The target is the DNA-directed RNA polymerase subunit beta from Erythrobacteraceae, possibly just one domain of it. The site combines helical surfaces with neighboring loops, and the binder is a nanobody, numbered sequentially along its chain. Every structure and verdict here comes from computation, with no affinity measured.

Target sequence: MAVPPRLTSLSPVATKLVMAIRFLALCARSRQDPVAHLTSRLGSVTAAKALLDLADCAAHSWPETVQVCKPCCCALSPDESVFAGMAEAARRGDREGFGEVLSGFIRTDRHERLYAHAVEAVAHIG

Starting nanobody: QVQLVESGGGVVQAGGSLRLSCAASGSDFEILISAWYRQAPGNVRRLVAAIYSDGDLTNYEDSVRGRFTISRDNAENTVSLQMNSLKPEDTAIYYCNVFSMDGDSLEFGRSWGQGTQVTVSS

The two are predicted to dock like this:
């Protein structure tokens, strides 16, 4: 129905976050250690840990599993669009805008932890 | 879906040791973080220890640091919690938790075990 948002419309930090999450699916298919490969991709083990912690926090906070697209996909899944919005709001320090990204979808009591993890992740990958 | 089976709980005297084990099974998944949580009567479930897929990165609750050791066996898809110098306040239901990615269905999520009781008598 609606045209899905495109990967190419994202800021550099949002793109890097979404692509890193998609990369986890490649590690799972190839049975390769995601910490080592994310460390190489993101430039530090601290960045890899911060990304994994954000993804884990999202898995805790989401009402269902989190869906990603294949790495070569030009469109964003609805869940990837939320991640991109979180990254952009966190990059700007926009706590209110961050809450708007999650509004009506994620329970309000989950927002603060997600924000803290998102800020940490963008600080290390951005 | 990842299914988790916990074992190793029981009753032990203060100062004693127990080893909890959690075996993960399912099709075409990669475990990114394995963790143990515990819930004492009347309390919320709290993180005890977590280990990342590399086997080296770990997090521990302050009250168990130095006494508990989390480890994983990638070949067996098993995570273990060695609990030494047990105290009565360690009495709780211990839950295995994994954060995993499914490479075929392109999704990630958390899975929980059913829990295993640990009781430390003084």
């Amino acid at each position: 129905m609606a045209v899905p948002p495109r990967l190419t419309s994202l800021s550099p930090v949002a793109t890097k976050l979404v692509m890193a999450i998609r990369f986890l699916a490649l590690c799972a298919r190839s049975r390769q250690d995601p910490v080592a490969h994310l460390t190489s991709r993101l430039g530090s083990v601290t960045a890899a840990k911060a990304l994994l912690d954000l993804a884990d926090c999202a898995a805790h906070s989401w009402p269902e599993t989190v869906q990603v697209c294949k790495p070569c996909c030009c469109a964003l899944s609805p869940d990837e669009s939320v991640f991109a919005g979180m990254a952009e709001a966190a990059r700007r320090g926009d706590r209110e805008g961050f809450g708007e990204v999650l509004s009506g979808f994620i329970r309000t009591d989950r927002h603060e932890r997600l924000y803290a993890h998102a800020v940490e992740a963008v600080a290390h990958i951005g | 879906q990842v299914q988790l089976v916990e074992s190793g709980g029981g009753v032990v005297q203060a100062g004693g040791s127990l080893r909890l084990s959690c075996a993960a099974s399912g099709s075409d998944f990669e475990i990114l973080i394995s963790a143990w949580y515990r819930q004492a009567p009347g309390n919320v479930r709290r993180l005890v220890a977590a280990i990342y897929s590399d086997g080296d990165l770990t997090n521990y609750e302050d009250s168990v640091r130095g006494r508990f050791t989390i480890s994983r066996d990638n070949a067996e898809n098993t995570v273990s919690l060695q609990m030494n110098s047990l105290k009565p306040e360690d009495t709780a239901i211990y839950y295995c938790n994994v954060f995993s990615m499914d490479g075929d269905s392109l999704e990630f999520g958390r899975s929980w075990g059913q829990g295993t009781q640990v009781t430390v008598s003084s």

Is a variant with leucine 57 to glycine and aspartate 104 to asparagine predicted to bind more strongly than the starting design? In the binder, CDR2's Leu57 rests on the target's Val45, and CDR3's Asp104 forms a salt bridge with the target's Arg29.

Yes, stronger, and both edits carry forward into the running best. Gly57 has no stable contact and Asn104 only grazes Arg29, but the binder's Asp54 and Asp56 now both pair with the target's Lys49. The binder's Leu32 gains the target's Leu24, while its Tyr52 leaves the target's Leu52. CDR2 may settle better against Lys49, though neither edit can be credited alone.

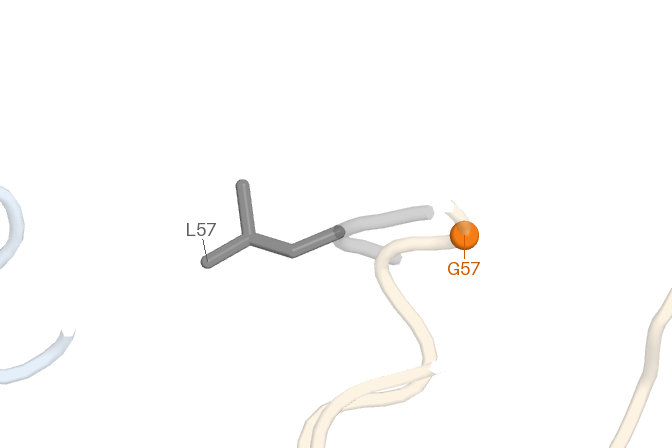
Leucine 57 to glycine, with the old binder overlaid on the new pose and no target residue near enough to draw; close-ups show old side chains gray, new ones orange and target residues blue. Only one of the repeated predictions is pictured each time, with dashes for its possible hydrogen bonds; a bond that most other predictions lack is treated as absent in the text.

Should methionine 101 to leucine with leucine 106 to glutamate be prioritized? In CDR3, Met101 touches the target's Leu24 and Ala25, while Leu106 lies against its Val68 and Lys70 and bonds backbone to backbone with Val68.

No, predicted binding falls sharply. The nanobody adopts another pose, with Leu101 against the target's Leu26, Cys27, Gln32 and His37, and Glu106 making no lasting contact. A charge may suit the Val68 surface poorly, but the edits are not separated.

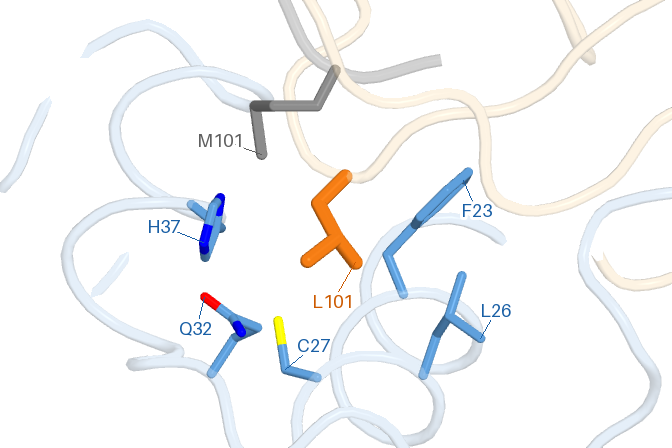
Methionine 101 to leucine, old binder overlaid on the new pose, near the target's Leu26, Cys27, Gln32 and His37.

Is the binder improved by arginine 110 to asparagine? This CDR3 arginine forms a salt bridge with the target's Asp56, and both touches and hydrogen-bonds to its His60.

It appears not; predicted binding is far worse. No reliable pose emerges. Asparagine probably lacks the reach and positive charge to hold this part of the helix.

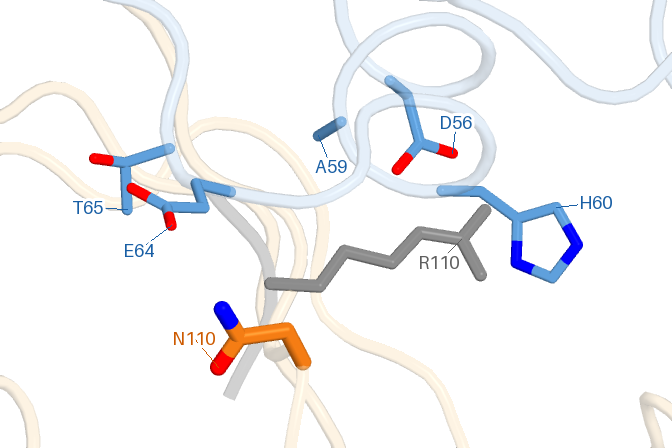
Arginine 110 to asparagine, overlaid on the earlier pose, near the target's Asp56, Ala59 and His60.

Is glutamate 107 to asparagine an upgrade or a downgrade? CDR3's Glu107 lies against the target's Thr65 and Gln67, hydrogen-bonding to Thr65.

Neither; it is a predicted sideways move, and glutamate stays. Asn107 touches both residues without the hydrogen bond, suggesting that the bond and charge matter little.

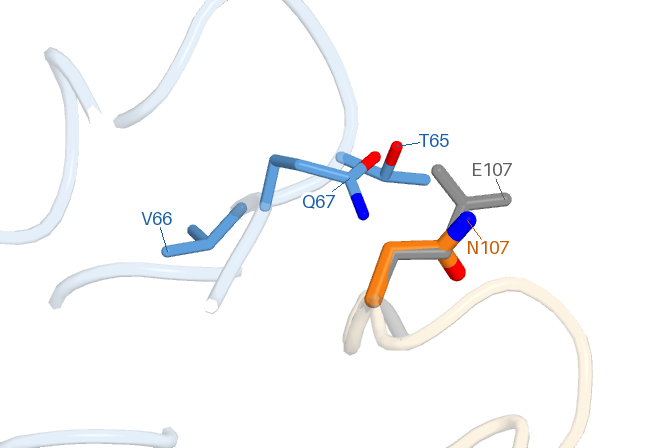
Glutamate 107 to asparagine beside the target's Thr65, Val66 and Gln67.

What does glutamate 30 to leucine do to binding? CDR1's Glu30 sits against the target's Ala28 and Pro34.

It enhances predicted binding, and this variant becomes the running best. Leu30 keeps both contacts and adds the target's Cys27. This nonpolar patch likely prefers a hydrocarbon side chain to a carboxylate, which is costly to strip of water.

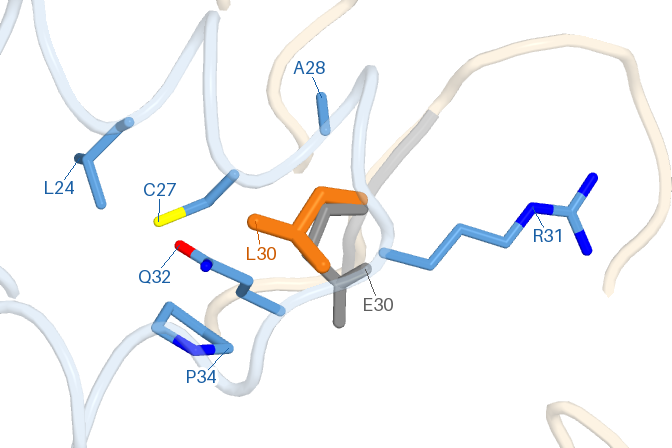
Glutamate 30 to leucine beside the target's Cys27, Ala28 and Pro34.

Does binding go up, down or stay flat after aspartate 28 to glutamate and aspartate 56 to alanine? CDR1's Asp28 only brushes the target's Ala28, while CDR2's Asp56 pairs with the target's Lys49.

Down, by prediction, so both are dropped. Glu28 skims the target's Ala28, Arg29 and Arg31, and Ala56 hardly reaches Lys49. The lost salt bridge is a plausible cause, even though the binder's Tyr52 regains the target's Leu52.

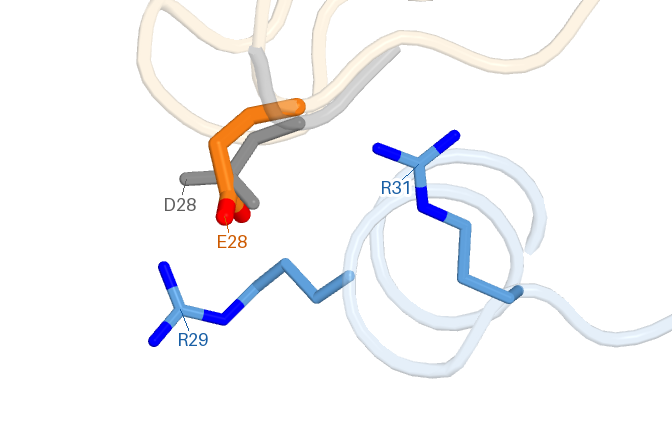
Aspartate 28 to glutamate near the target's Arg29 and Arg31.

Does phenylalanine 99 to lysine with arginine 110 to tyrosine give a stronger binder than the running best? CDR3's Phe99 covers the target's Ala55, Asp56 and Ala59, and Arg110 engages the target's Asp56, Ala59 and His60.

No, it is predicted to be much weaker. The complex cannot be modelled with confidence. Losing arginine was already damaging alone, so the cost of replacing the phenylalanine remains unknown.

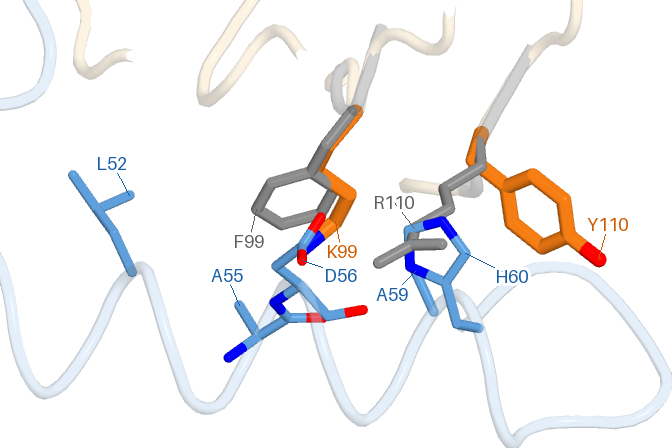
Phenylalanine 99 to lysine and arginine 110 to tyrosine near the target's Ala55, Asp56, Ala59 and His60.

Does leucine 106 to isoleucine deserve priority? The binder's Leu106 touches the target's Val68 and Lys70, with backbone hydrogen bonds to its Gln67 and Val68.

Not particularly; expected binding is about the same, and leucine stays. Ile106 keeps the Val68 bond and both packing partners, adding the target's Ala25. The binder's Ser105 and residue 106 lose their bonds to Gln67, while its Glu107 gains one. Either branched nonpolar side chain seems adequate.

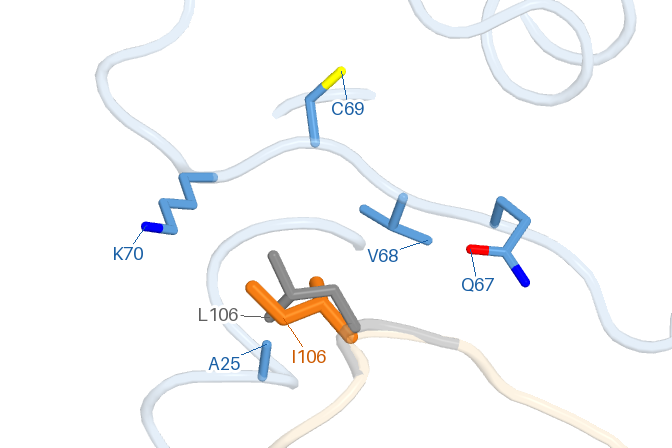
Leucine 106 to isoleucine beside the target's Ala25, Val68 and Lys70.

Is the binder improved by leucine 30 to methionine with aspartate 54 to leucine? Its Leu30 touches the target's Cys27, Ala28 and Pro34, while CDR2's Asp54 touches the target's Val35 and pairs with Lys49.

It appears not; modelled binding worsens greatly. Met30 keeps the same partners, but Leu54 lies against the target's Asp33 and Val35 with no salt bridge. The binder's Ser53 loses the target's Asp33 and Pro34, and its Ile33 loses the target's Leu52. This points toward position 54 without isolating it.

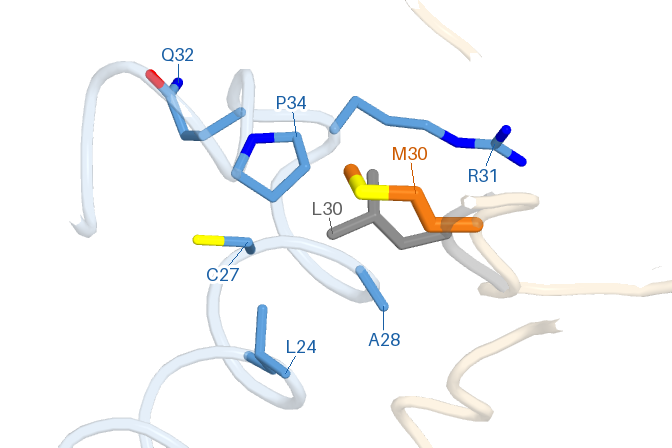
Leucine 30 to methionine beside the target's Cys27, Ala28 and Pro34.

Would phenylalanine 108 to tryptophan be an upgrade or a downgrade? CDR3's Phe108 nestles among the target's Ile21, Ala55, Ala59, Val66, Val68 and Phe83, bonding backbone to backbone with Val66.

A predicted downgrade, so phenylalanine stays. Trp108 retains the backbone bond but loses Ala59 and Val68. The larger ring probably fits this hydrophobic pocket less snugly.

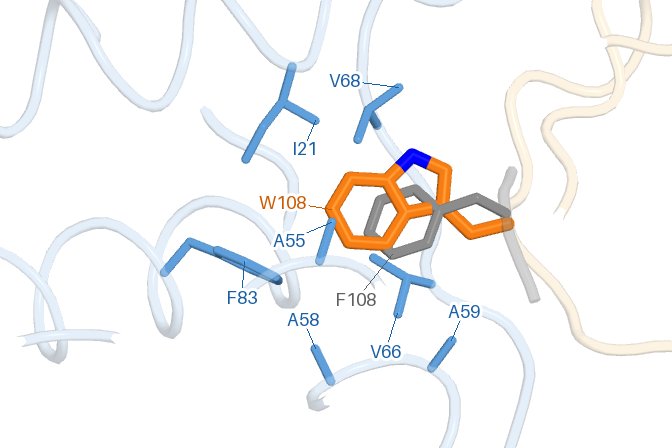
Phenylalanine 108 to tryptophan among the target's Ile21, Ala55, Ala59, Val66, Val68 and Phe83.

What follows for binding from aspartate 28 to glutamine with aspartate 54 to glutamate? The binder's Asp28 grazes the target's Ala28, and its Asp54 engages the target's Val35 and Lys49.

Predicted binding is greatly reduced. Gln28 remains peripheral, while Glu54 loses both partners and brings its negative charge near the target's Asp33. The binder's Ile33 also leaves the target's Leu52, and CDR3's backbone bonds to the target's Gln67 disappear. Both replacements at 54 forfeit the Lys49 pairing, suggesting that length and charge each matter, although neither is tested alone.

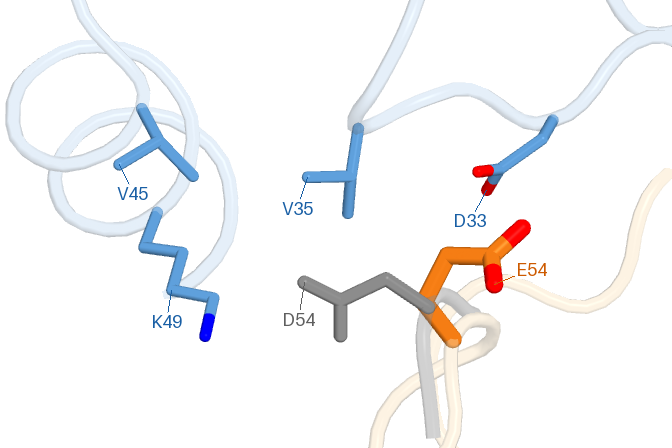
Aspartate 54 to glutamate near the target's Asp33, Val35 and Lys49.

Is binding up, down or flat after tyrosine 52 to glutamate? CDR2's Tyr52 lies against the target's Lys49 and Asp53 and hydrogen-bonds to Asp53.

Far down, in the prediction. Glu52 pairs with Lys49 but sits close to the similarly charged Asp53, and the binder's Ile33, Ser53 and Asp54 each lose a contact. A salt bridge apparently cannot make up for lost ring packing and likely repulsion.

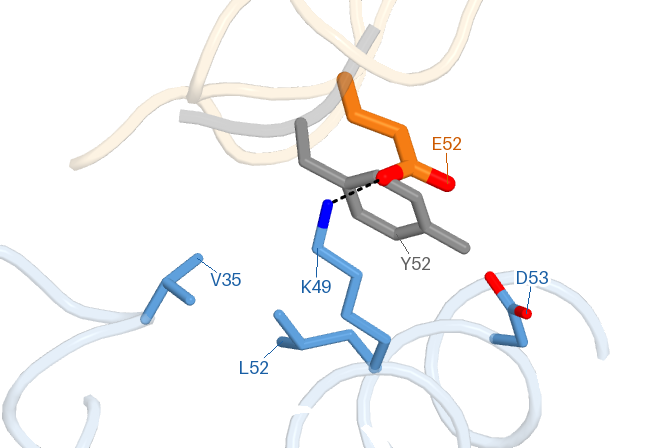
Tyrosine 52 to glutamate near the target's Lys49 and Asp53.

Does tyrosine 52 to histidine, replacing that same ring against the target's Lys49 and Asp53, give a stronger binder than the running best?

No, it is computed to be far weaker. His52 still touches Lys49 and hydrogen-bonds to Asp53, losing only the packing against Asp53. Tyrosine's size may matter, but the contacts do not explain so large a drop.

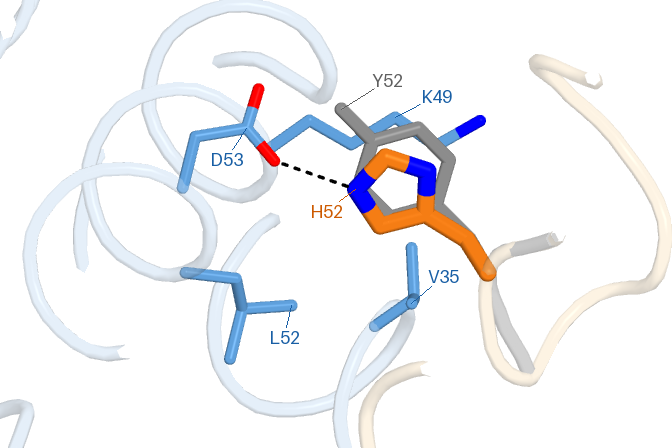
Tyrosine 52 to histidine near the target's Lys49 and Asp53.

Should leucine 30 to isoleucine with tyrosine 52 to serine be prioritized? The binder's Leu30 covers the target's Cys27, Ala28 and Pro34, and its Tyr52 spans the target's Lys49 and Asp53.

No, predicted binding falls steeply. No dependable pose is found. Removing the tyrosine ring could suffice, so isoleucine cannot be judged separately.

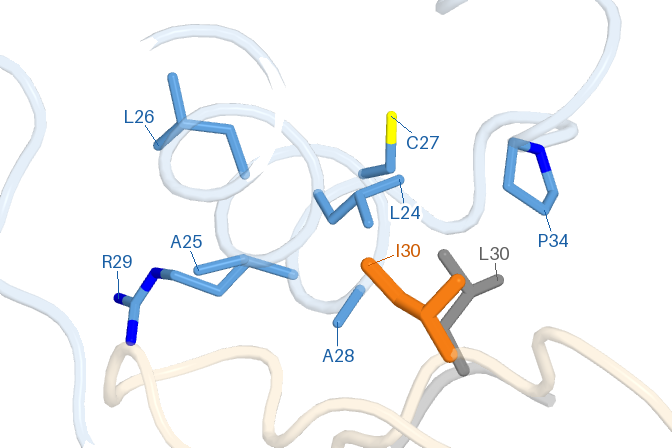
Leucine 30 to isoleucine, overlaid on the earlier pose, near the target's Cys27, Ala28 and Pro34.

Is the binder improved by tyrosine 52 to arginine with serine 53 to threonine? Its Tyr52 engages the target's Lys49 and Asp53, while its Ser53 hydrogen-bonds to the target's Asp33 and touches Pro34.

It appears not; expected binding is much worse. Arg52 pairs with Asp53 but leaves Lys49, and Thr53 keeps Pro34 without the hydrogen bond. The binder's Ile33 also loses the target's Leu52. The edits are not separated, but the result again fits a preference for tyrosine's broad, neutral ring.

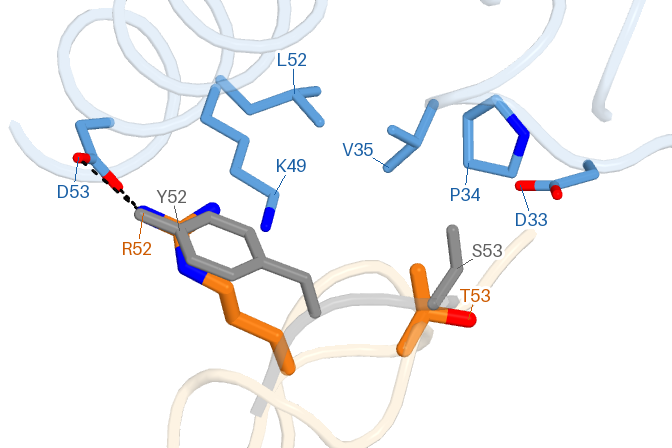
Tyrosine 52 to arginine and serine 53 to threonine near the target's Asp33, Pro34, Lys49 and Asp53.

The best design overall carries glutamate 30 to leucine, leucine 57 to glycine and aspartate 104 to asparagine. It is predicted to bind far better than the start, with a confidently modelled interface in which its Asn104 hydrogen-bonds to the target's Arg29.

Final nanobody: QVQLVESGGGVVQAGGSLRLSCAASGSDFLILISAWYRQAPGNVRRLVAAIYSDGDGTNYEDSVRGRFTISRDNAENTVSLQMNSLKPEDTAIYYCNVFSMDGNSLEFGRSWGQGTQVTVSS

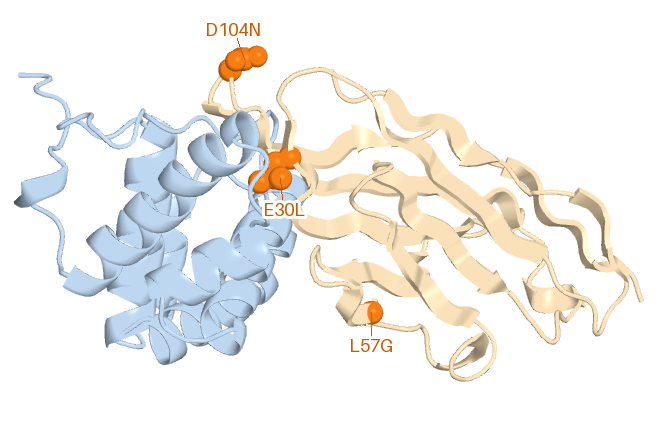
The whole final complex, with the target pale blue, the binder pale orange and side chains that differ from the start as orange spheres.

For this target, the predictions favor nonpolar packing bordered by precisely placed polar groups. In CDR1, they favor leucine at 30 on the target's Cys27, Ala28 and Pro34. In CDR2, they favor tyrosine at 52 across the target's Lys49 and Asp53 and, on evidence from paired edits, aspartates at 54 and 56 beside Lys49. In CDR3, they favor phenylalanine at 108 in the hydrophobic pocket, arginine at 110 against the target's Asp56 and His60, and leucine or isoleucine at 106 along its Val68, while 107 accepts glutamate or asparagine. They argue against a carboxylate at 30, a bulkier ring at 108, replacing the binder's Tyr52 or Arg110, and pushing negative charge toward the target's Asp33 or Asp53.